A glutamate sits on a beta strand just after a pair of valines, a negative charge beside a greasy patch. It belongs to our target, an acidic Lactobacillus antitoxin of the type II HicB family.

Target sequence: MIGWMVAYIIMKNYPVIAKEYDDDGHYFVVTSPNVQGMVVEGDTLDEAIEEASYDIADWFEVKGKIENAVDPSDWYLEDDEKLAYVPVNLINFYKKYGEAEEQ

Starting nanobody: QVQLVESGGGLVQPGGRLRLSCAASGFEFPVRKMQWYRQSPGTERELVAAINNPSGASDYGDSVKGRFTISRDNAKTTVYLEMNSLKPEDTATYYCSALEKRQRYWGRGTQVTVSS

Predicted structure:
């Protein structure tokens, strides 16, 4: 059994854009050109990144397909936008569609 | 009991318009994220649009950007999809979805057919 390899494979980092808002309290909205239609928010940057990690994983499970992370070096960022990386746990995708460990 | 009910689908000519509705019940409203997906037979389910609470931030799939608009009415616990400039390629079953506390919920879908 190669359980450590499964654990190693299940995490991938995806580039996202975090935008800070202060118009009705302080919060962040996260989107990504890499993952179109992903839009989440949180009261802190860490919370928004955590929500993004679940949303991206869910999106792959719905599609039945993992998108590769892209190189964000040519992304245009506005002054209130920051590049961030979201660790995505893919274990549920693999259990559903692929290299699931048979029980 | 959580429930999502879509309505407003139908047959429309190319270039036409439709407005889909999704009535949500059984959730702690406002639901954090509401989405529209679509699927034709033999294809992957495709994300069409998403809207978040409380900000109302939204995003769209590339194939519909500029033609479709997602919106919500929290007082009616309802999410809408305004579809303009419809094409035969938009023919699909449209599903409402809610993502709340890491649990995904689906409606039964409403059919949209754009006849050429």
């Amino acid at each position: 059994m190669i359980g450590w390899m499964v654990a190693y494979i299940i995490m991938k980092n995806y580039p996202v854009i975090a935008k800070e808002y202060d118009d009705d309290g302080h919060y962040f909205v996260v989107t990504s050109p890499n993952v179109q239609g992903m839009v989440v928010e949180g009261d802190t940057l860490d919370e928004a990144i955590e929500e993004a990690s679940y949303d991206i994983a869910d999106w792959f499970e719905v599609k039945g397909k993992i998108e590769n992370a892209v190189d964000p070096s040519d992304w245009y960022l506005e002054d209130d936008e920051k590049l961030a990386y979201v660790p995505v746990n893919l274990i549920n995708f693999y259990k559903k569609y692929g290299e699931a460990e048979e029980q | 009991q959580v429930q999502l009910v879509e309505s407003g689908g139908g047959l429309v000519q190319p270039g036409g318009r439709l407005r889909l509705s999704c009535a949500a019940s059984g959730f702690e409203f406002p639901v954090r994220k509401m989405q529209w997906y679509r699927q034709s037979p033999g294809t992957e389910r495709e994300l069409v649009a998403a809207i978040n609470n409380p900000s109302g931030a939204s995003d769209y799939g590339d194939s519909v950007k500029g033609r479709f608009t997602i919106s919500r009415d929290n007082a009616k616990t309802t999410v809408y999809l305004e579809m303009n400039s419809l094409k035969p390629e938009d023919t699909a079953t449209y599903y409402c979805s809610a993502l709340e506390k890491r649990q995904r919920y689906w409606g039964r879908g409403t059919q949209v057919t754009v006849s050429s």

Every structure and every effect on binding here comes from a model, with nothing measured at the bench. Residues are numbered straight along each chain, not by an antibody scheme. All edits are to the binder, and each mutant is built on and compared with the best design so far, the incumbent. The first incumbent is the starting nanobody, which the model cannot place on the target with confidence.

Problem: Are K to R at position 33, N to L at 52, N to V at 53 and P to L at 54, taken together, affinity-enhancing, affinity-reducing or affinity-neutral?

Solution: About neutral, by prediction. These CDR1 and CDR2 edits leave the binder's placement uncertain, so there are no reliable contacts to compare. The starting design stays.

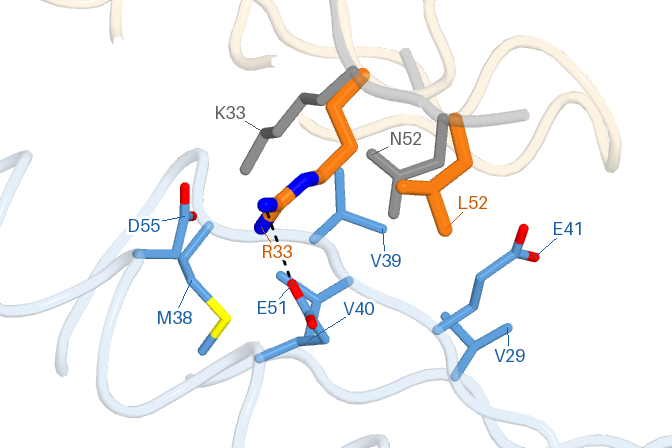
K33R and N52L near target V39, V40, E41 and D55, with old side chains gray, new ones orange and target residues blue. Only one of the repeated predictions is pictured each time, with dashes for its possible hydrogen bonds; only those that persist from model to model count as bonds in the text.

Problem: Does N to L at position 52, alone, favour or disfavour binding?

Solution: It is predicted to favour binding. A credible pose appears, with the binder's L52 against target V39, V40 and E41. Leucine probably suits this valine-rich stretch better than polar asparagine does. The edit is kept.

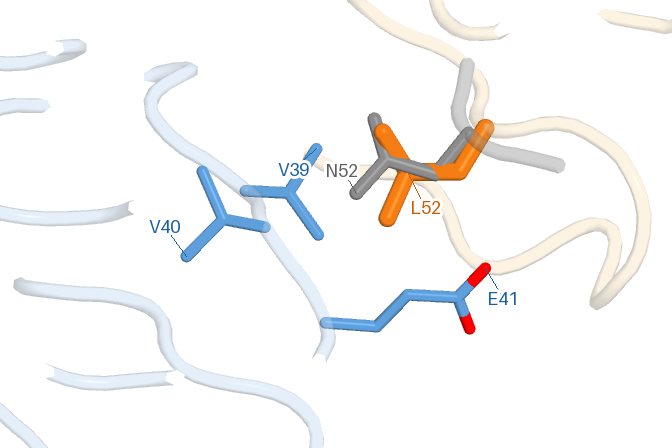
N52L beside target V39, V40 and E41.

Problem: Would K to R at position 33, with L back to N at 52, help or hurt the interaction?

Solution: Hurt, and badly, says the model. In the incumbent, the binder's K33 hydrogen-bonds to the backbone of target V39 and forms a salt bridge with target D55. The mutant has no dependable pose. Losing the leucine could explain that alone, so arginine's share is unclear.

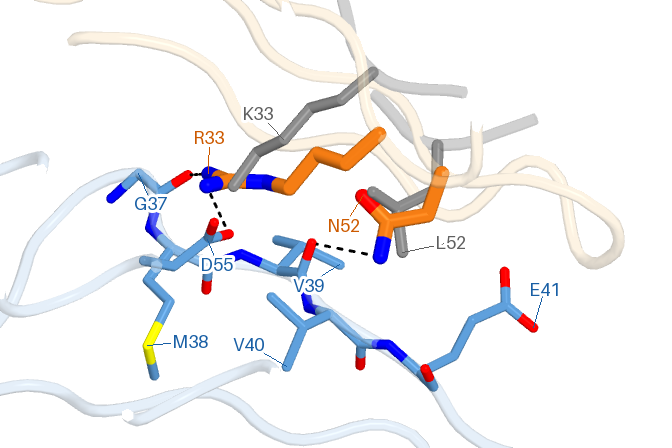
K33R and L52N near target V39, V40, E41 and D55.

Problem: Do N to R at position 53 and S to Q at 58 undermine what the incumbent does well?

Solution: Yes, predicted binding weakens. The binder's N53 only grazes target E41, and its S58 only grazes target V39, yet with both enlarged the pose becomes uncertain. Such faint contacts do little to explain the loss.

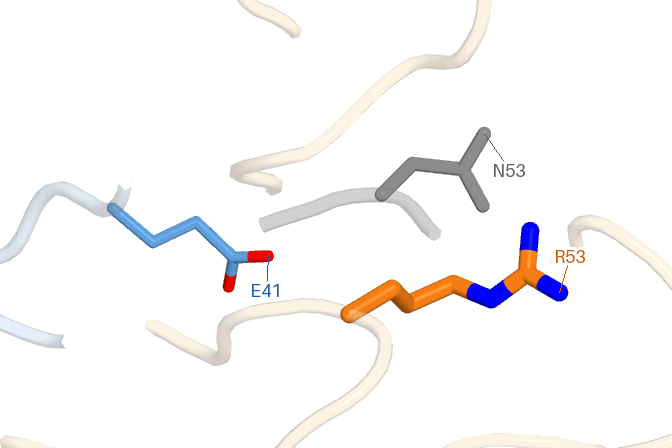
N53R beside target E41.

Problem: How would you categorise P to R at position 54 with A to V at 57?

Solution: Strongly affinity-enhancing, in the model. Where proline merely brushed target E41, the binder's R54 forms salt bridges with target D24 and D43, lies against Y27, and hydrogen-bonds to the D24 backbone. Its own backbone bonds to E41, as does that of the binder's S55. At 57, alanine reached only target V29, while valine adds Y21 and V39. A positive charge among acids and a larger greasy group among nonpolar side chains both make sense, though the credit cannot be divided. Both are carried forward.

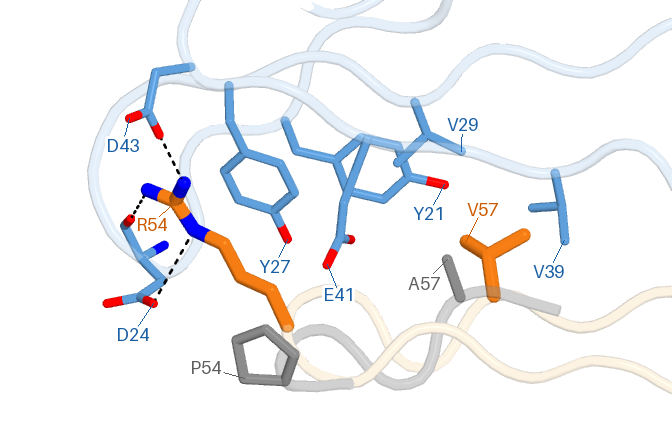
P54R and A57V among target Y21, D24, Y27, V29, V39, E41 and D43.

Problem: Is binding favoured or disfavoured by L to Y at position 99 with K to G at 101?

Solution: Favoured, according to the prediction. In CDR3, L99 hardly reached target D55, whereas Y99 hydrogen-bonds to target D58, plausibly because a hydroxyl suits this acidic surface. Position 101 has no lasting contact either way, and the binder's R102 loses a salt bridge to target E50. Both edits join the incumbent.

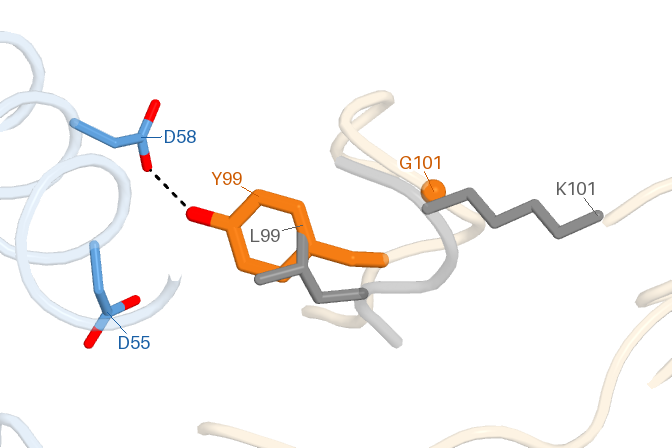
L99Y and K101G near target D55 and D58.

Problem: Would R to L at position 54 help or hurt?

Solution: It is expected to hurt a great deal. Leucine keeps the backbone bond and packing with target E41 but gives up D24, D43 and Y27. The binder's V57 and D59 lose contacts too. Greasy bulk seems a poor substitute for charge here.

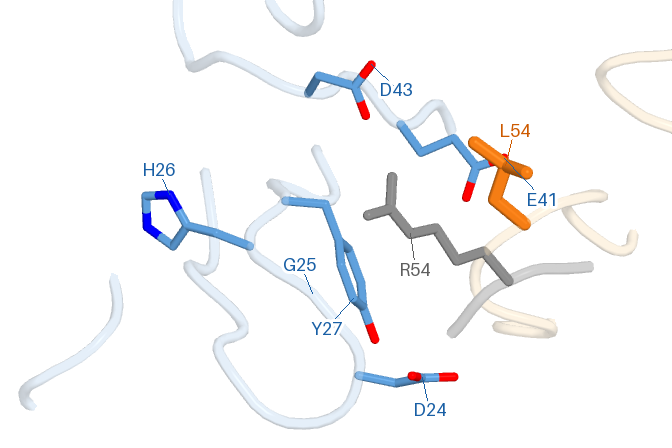
R54L near target D24, Y27, E41 and D43.

Problem: Do P to R at position 30 and Q to T at 103 undermine the incumbent?

Solution: Yes, modelled binding is weaker. Neither position holds a steady contact before or after, so the effect is presumably indirect. The binder's R32 and R102 gain salt bridges to target E51 and E50, but its K33 and R54 stop resting against target V39 and E41.

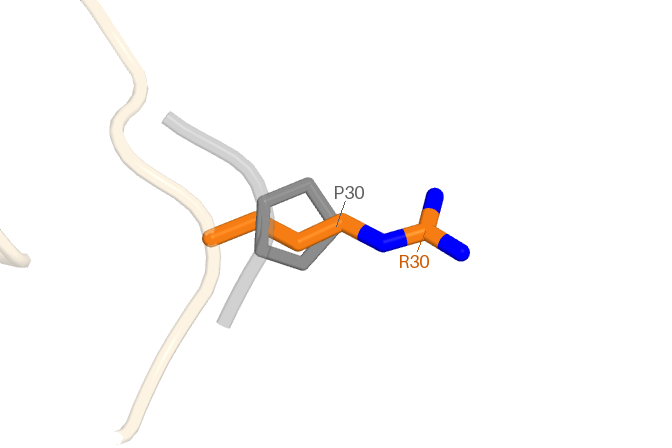
P30R, with no target residue close enough to draw.

Problem: What category fits R to Y at position 32, L to Y at 52, D to A at 59 and Y to S at 99?

Solution: Sharply affinity-reducing, as computed. The binder's Y52 keeps target V39, V40 and E41 but misses V29, which L52 now reaches. Its A59 touches target V39 but loses aspartate's hydrogen bond to the G37 backbone. Its S99 drops the bond to target D58, and its Y32 loses a faint touch on target E41. No single edit can be blamed.

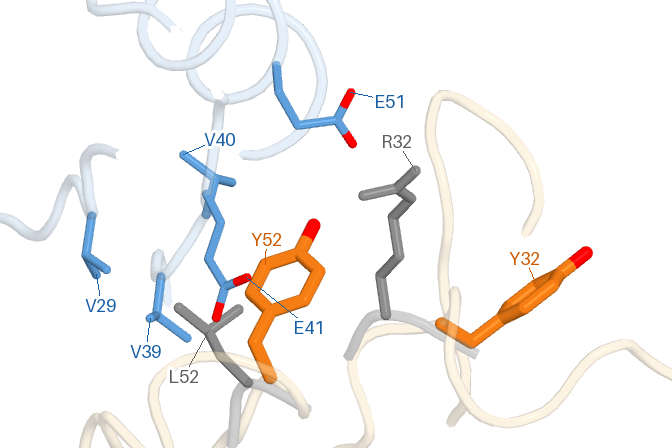
L52Y and R32Y near target V29, V39, V40, E41 and E51.

Problem: Do A to V at position 50, L to N at 52, R to T at 54 and S to Y at 55 favour or disfavour binding?

Solution: They heavily disfavour predicted binding. The binder's N52 bonds to the backbone of target V39 but abandons the packing against the valines, and its T54 keeps only a backbone bond to target E41. A new hydrogen bond from the binder's Y55 to target D43 apparently cannot compensate. Position 50 stays marginal.

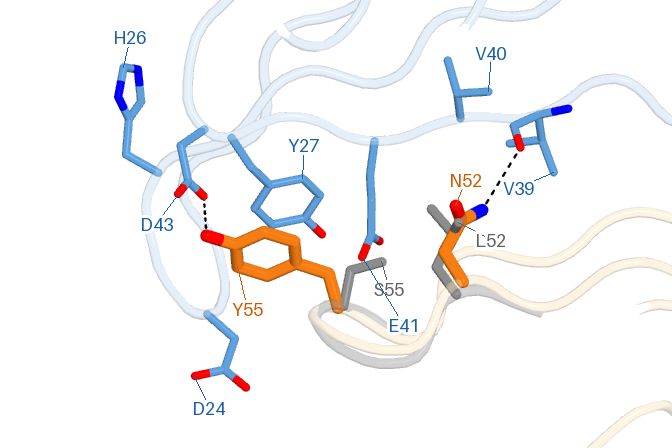
S55Y and L52N near target Y27, V39, E41 and D43, with the old binder laid onto the new pose.

Problem: Would Q to M at position 35 and S to G at 55 help or hurt?

Solution: Hurt, the model predicts. The binder's S55 lay against target Y27 and hydrogen-bonded to E41, and glycine keeps only glancing contacts. Its neighbour R54 trades a salt bridge with target D24 for one with E41, so serine may help position the loop. Methionine also loses a faint contact with target D55.

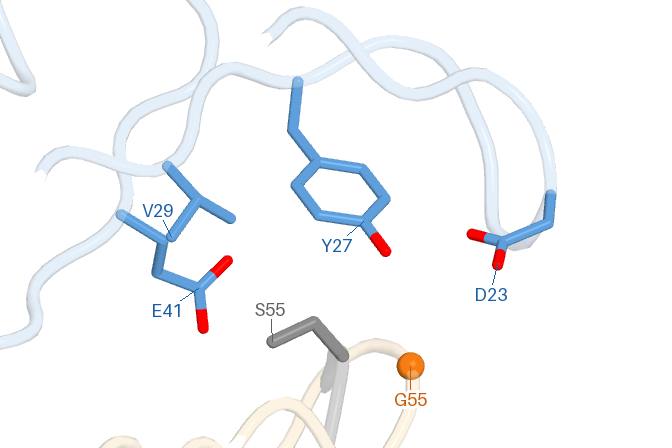
S55G near target D23, Y27, V29 and E41.

Problem: Does P to R at position 30, alone, undermine the incumbent?

Solution: Yes, and the predicted loss is large. Position 30 still holds no contact, but the binder's E44, L47 and R54 pull away from target K63, W59 and E41 respectively. Proline may be shaping CDR1 in this design, though the contacts do not establish that.

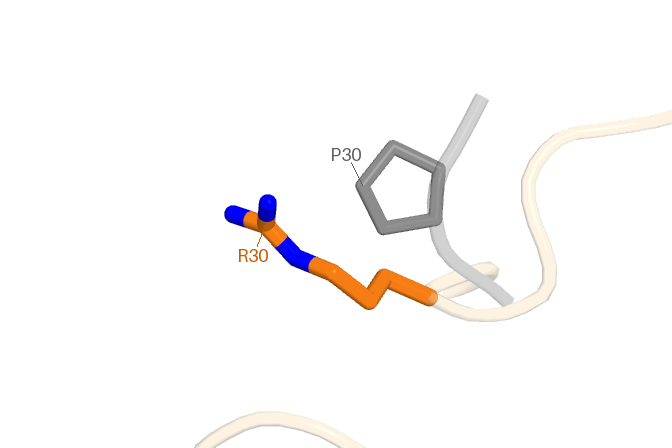
P30R, with no target residue within drawing range.

Problem: Do R to Y at position 54 and R to P at 104 enhance affinity, reduce it or leave it unchanged?

Solution: They greatly reduce computed affinity. The binder's Y54 still lies against target Y27 and E41 but has no link to D24 or D43. Its P104 loses arginine's salt bridge to target D58. Removing two positive charges from an acidic interface is the likely cost.

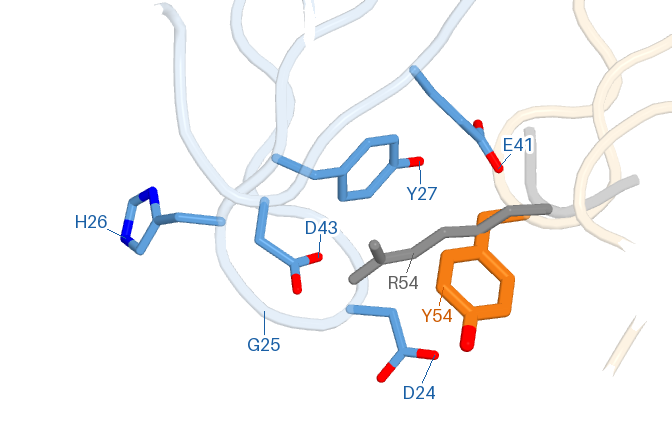
R54Y near target D24, Y27, E41 and D43.

Problem: Is binding favoured or disfavoured by P to R at position 30, N to L at 53, R to P at 102 and Q to T at 103?

Solution: Favoured, in the prediction. The binder's R30 just reaches target D24, and its Y99 gains a hydrogen bond to target E51. Yet L53, P102 and T103 hold no steady contacts, and the old R102 links to target E51 and Y54 vanish. The contacts do not explain the gain, and the effect of R30 may depend on its company. All four edits are kept.

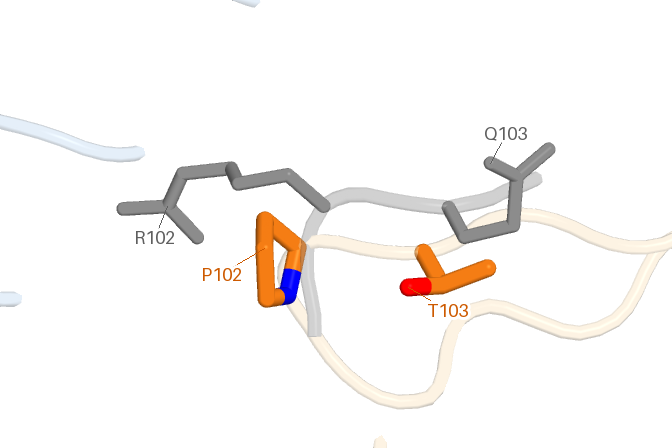
R102P and Q103T, with the old binder laid onto the new pose and no target residue close enough to draw.

Problem: Would I to W at position 51 and L to E at 52 help or hurt?

Solution: They are predicted to hurt severely. The binder's E52 loses target V29 and brings a negative charge close to target E41, a probable repulsion. Its W51 loses isoleucine's light touch on target V39, and hydrogen bonds from its K33 and Y99 disappear.

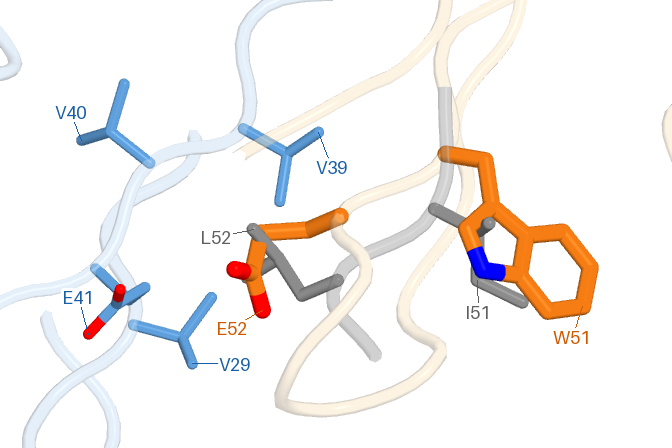
L52E and I51W near target V29, V39, V40 and E41.

Problem: Does R to Q at position 54 undermine the incumbent?

Solution: Yes, expected binding falls. Glutamine preserves the bond to the backbone of target D24 and the contact with Y27, but cannot form the salt bridges to D24 and D43. The pose shifts, and the binder's V57 and D59 lose their hold on target V29 and G37. Hydrogen bonding without charge appears insufficient.

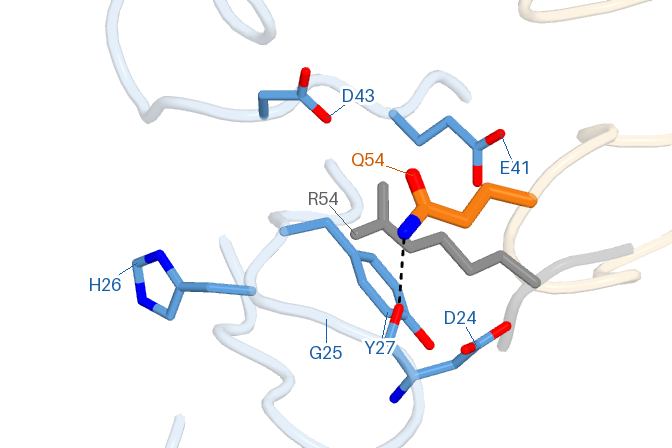
R54Q near target D24, Y27, E41 and D43.

The best design overall carries P30R, N52L, N53L, P54R, A57V, L99Y, K101G, R102P and Q103T. It has a confidently modelled interface and is predicted to bind far better than the start.

Final sequence: QVQLVESGGGLVQPGGRLRLSCAASGFEFRVRKMQWYRQSPGTERELVAAILLRSGVSDYGDSVKGRFTISRDNAKTTVYLEMNSLKPEDTATYYCSAYEGPTRYWGRGTQVTVSS

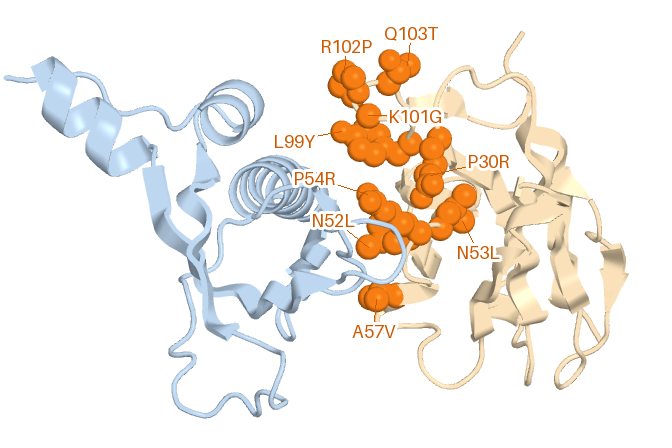
The whole final complex, with the target pale blue, the binder pale orange and side chains that differ from the start as orange spheres.

For this target, the predictions favour a nonpolar core with charge around it, supplied mostly by CDR2. The core is leucine at binder position 52 and valine at 57, covering target V29 and V39, with the leucine also reaching V40 and E41. Arginine at 54 pairs with target D24 and D43, while serine at 55 lies against target Y27. The binder's K33 links target D55 and the V39 backbone, its D59 bonds to the backbone of target G37, and its Y99 offers a hydrogen bond to target E51. Framework residues L47 and D62 rest against target G37 and Q36.

The predictions argue most clearly against asparagine at 52 and an uncharged residue at 54. Glutamate or tyrosine at 52 and glycine at 55 also look unpromising, though they appear only alongside other edits. Extra positive charge is no automatic gain, even on so acidic a target: the model favours it where it has acids to pair with.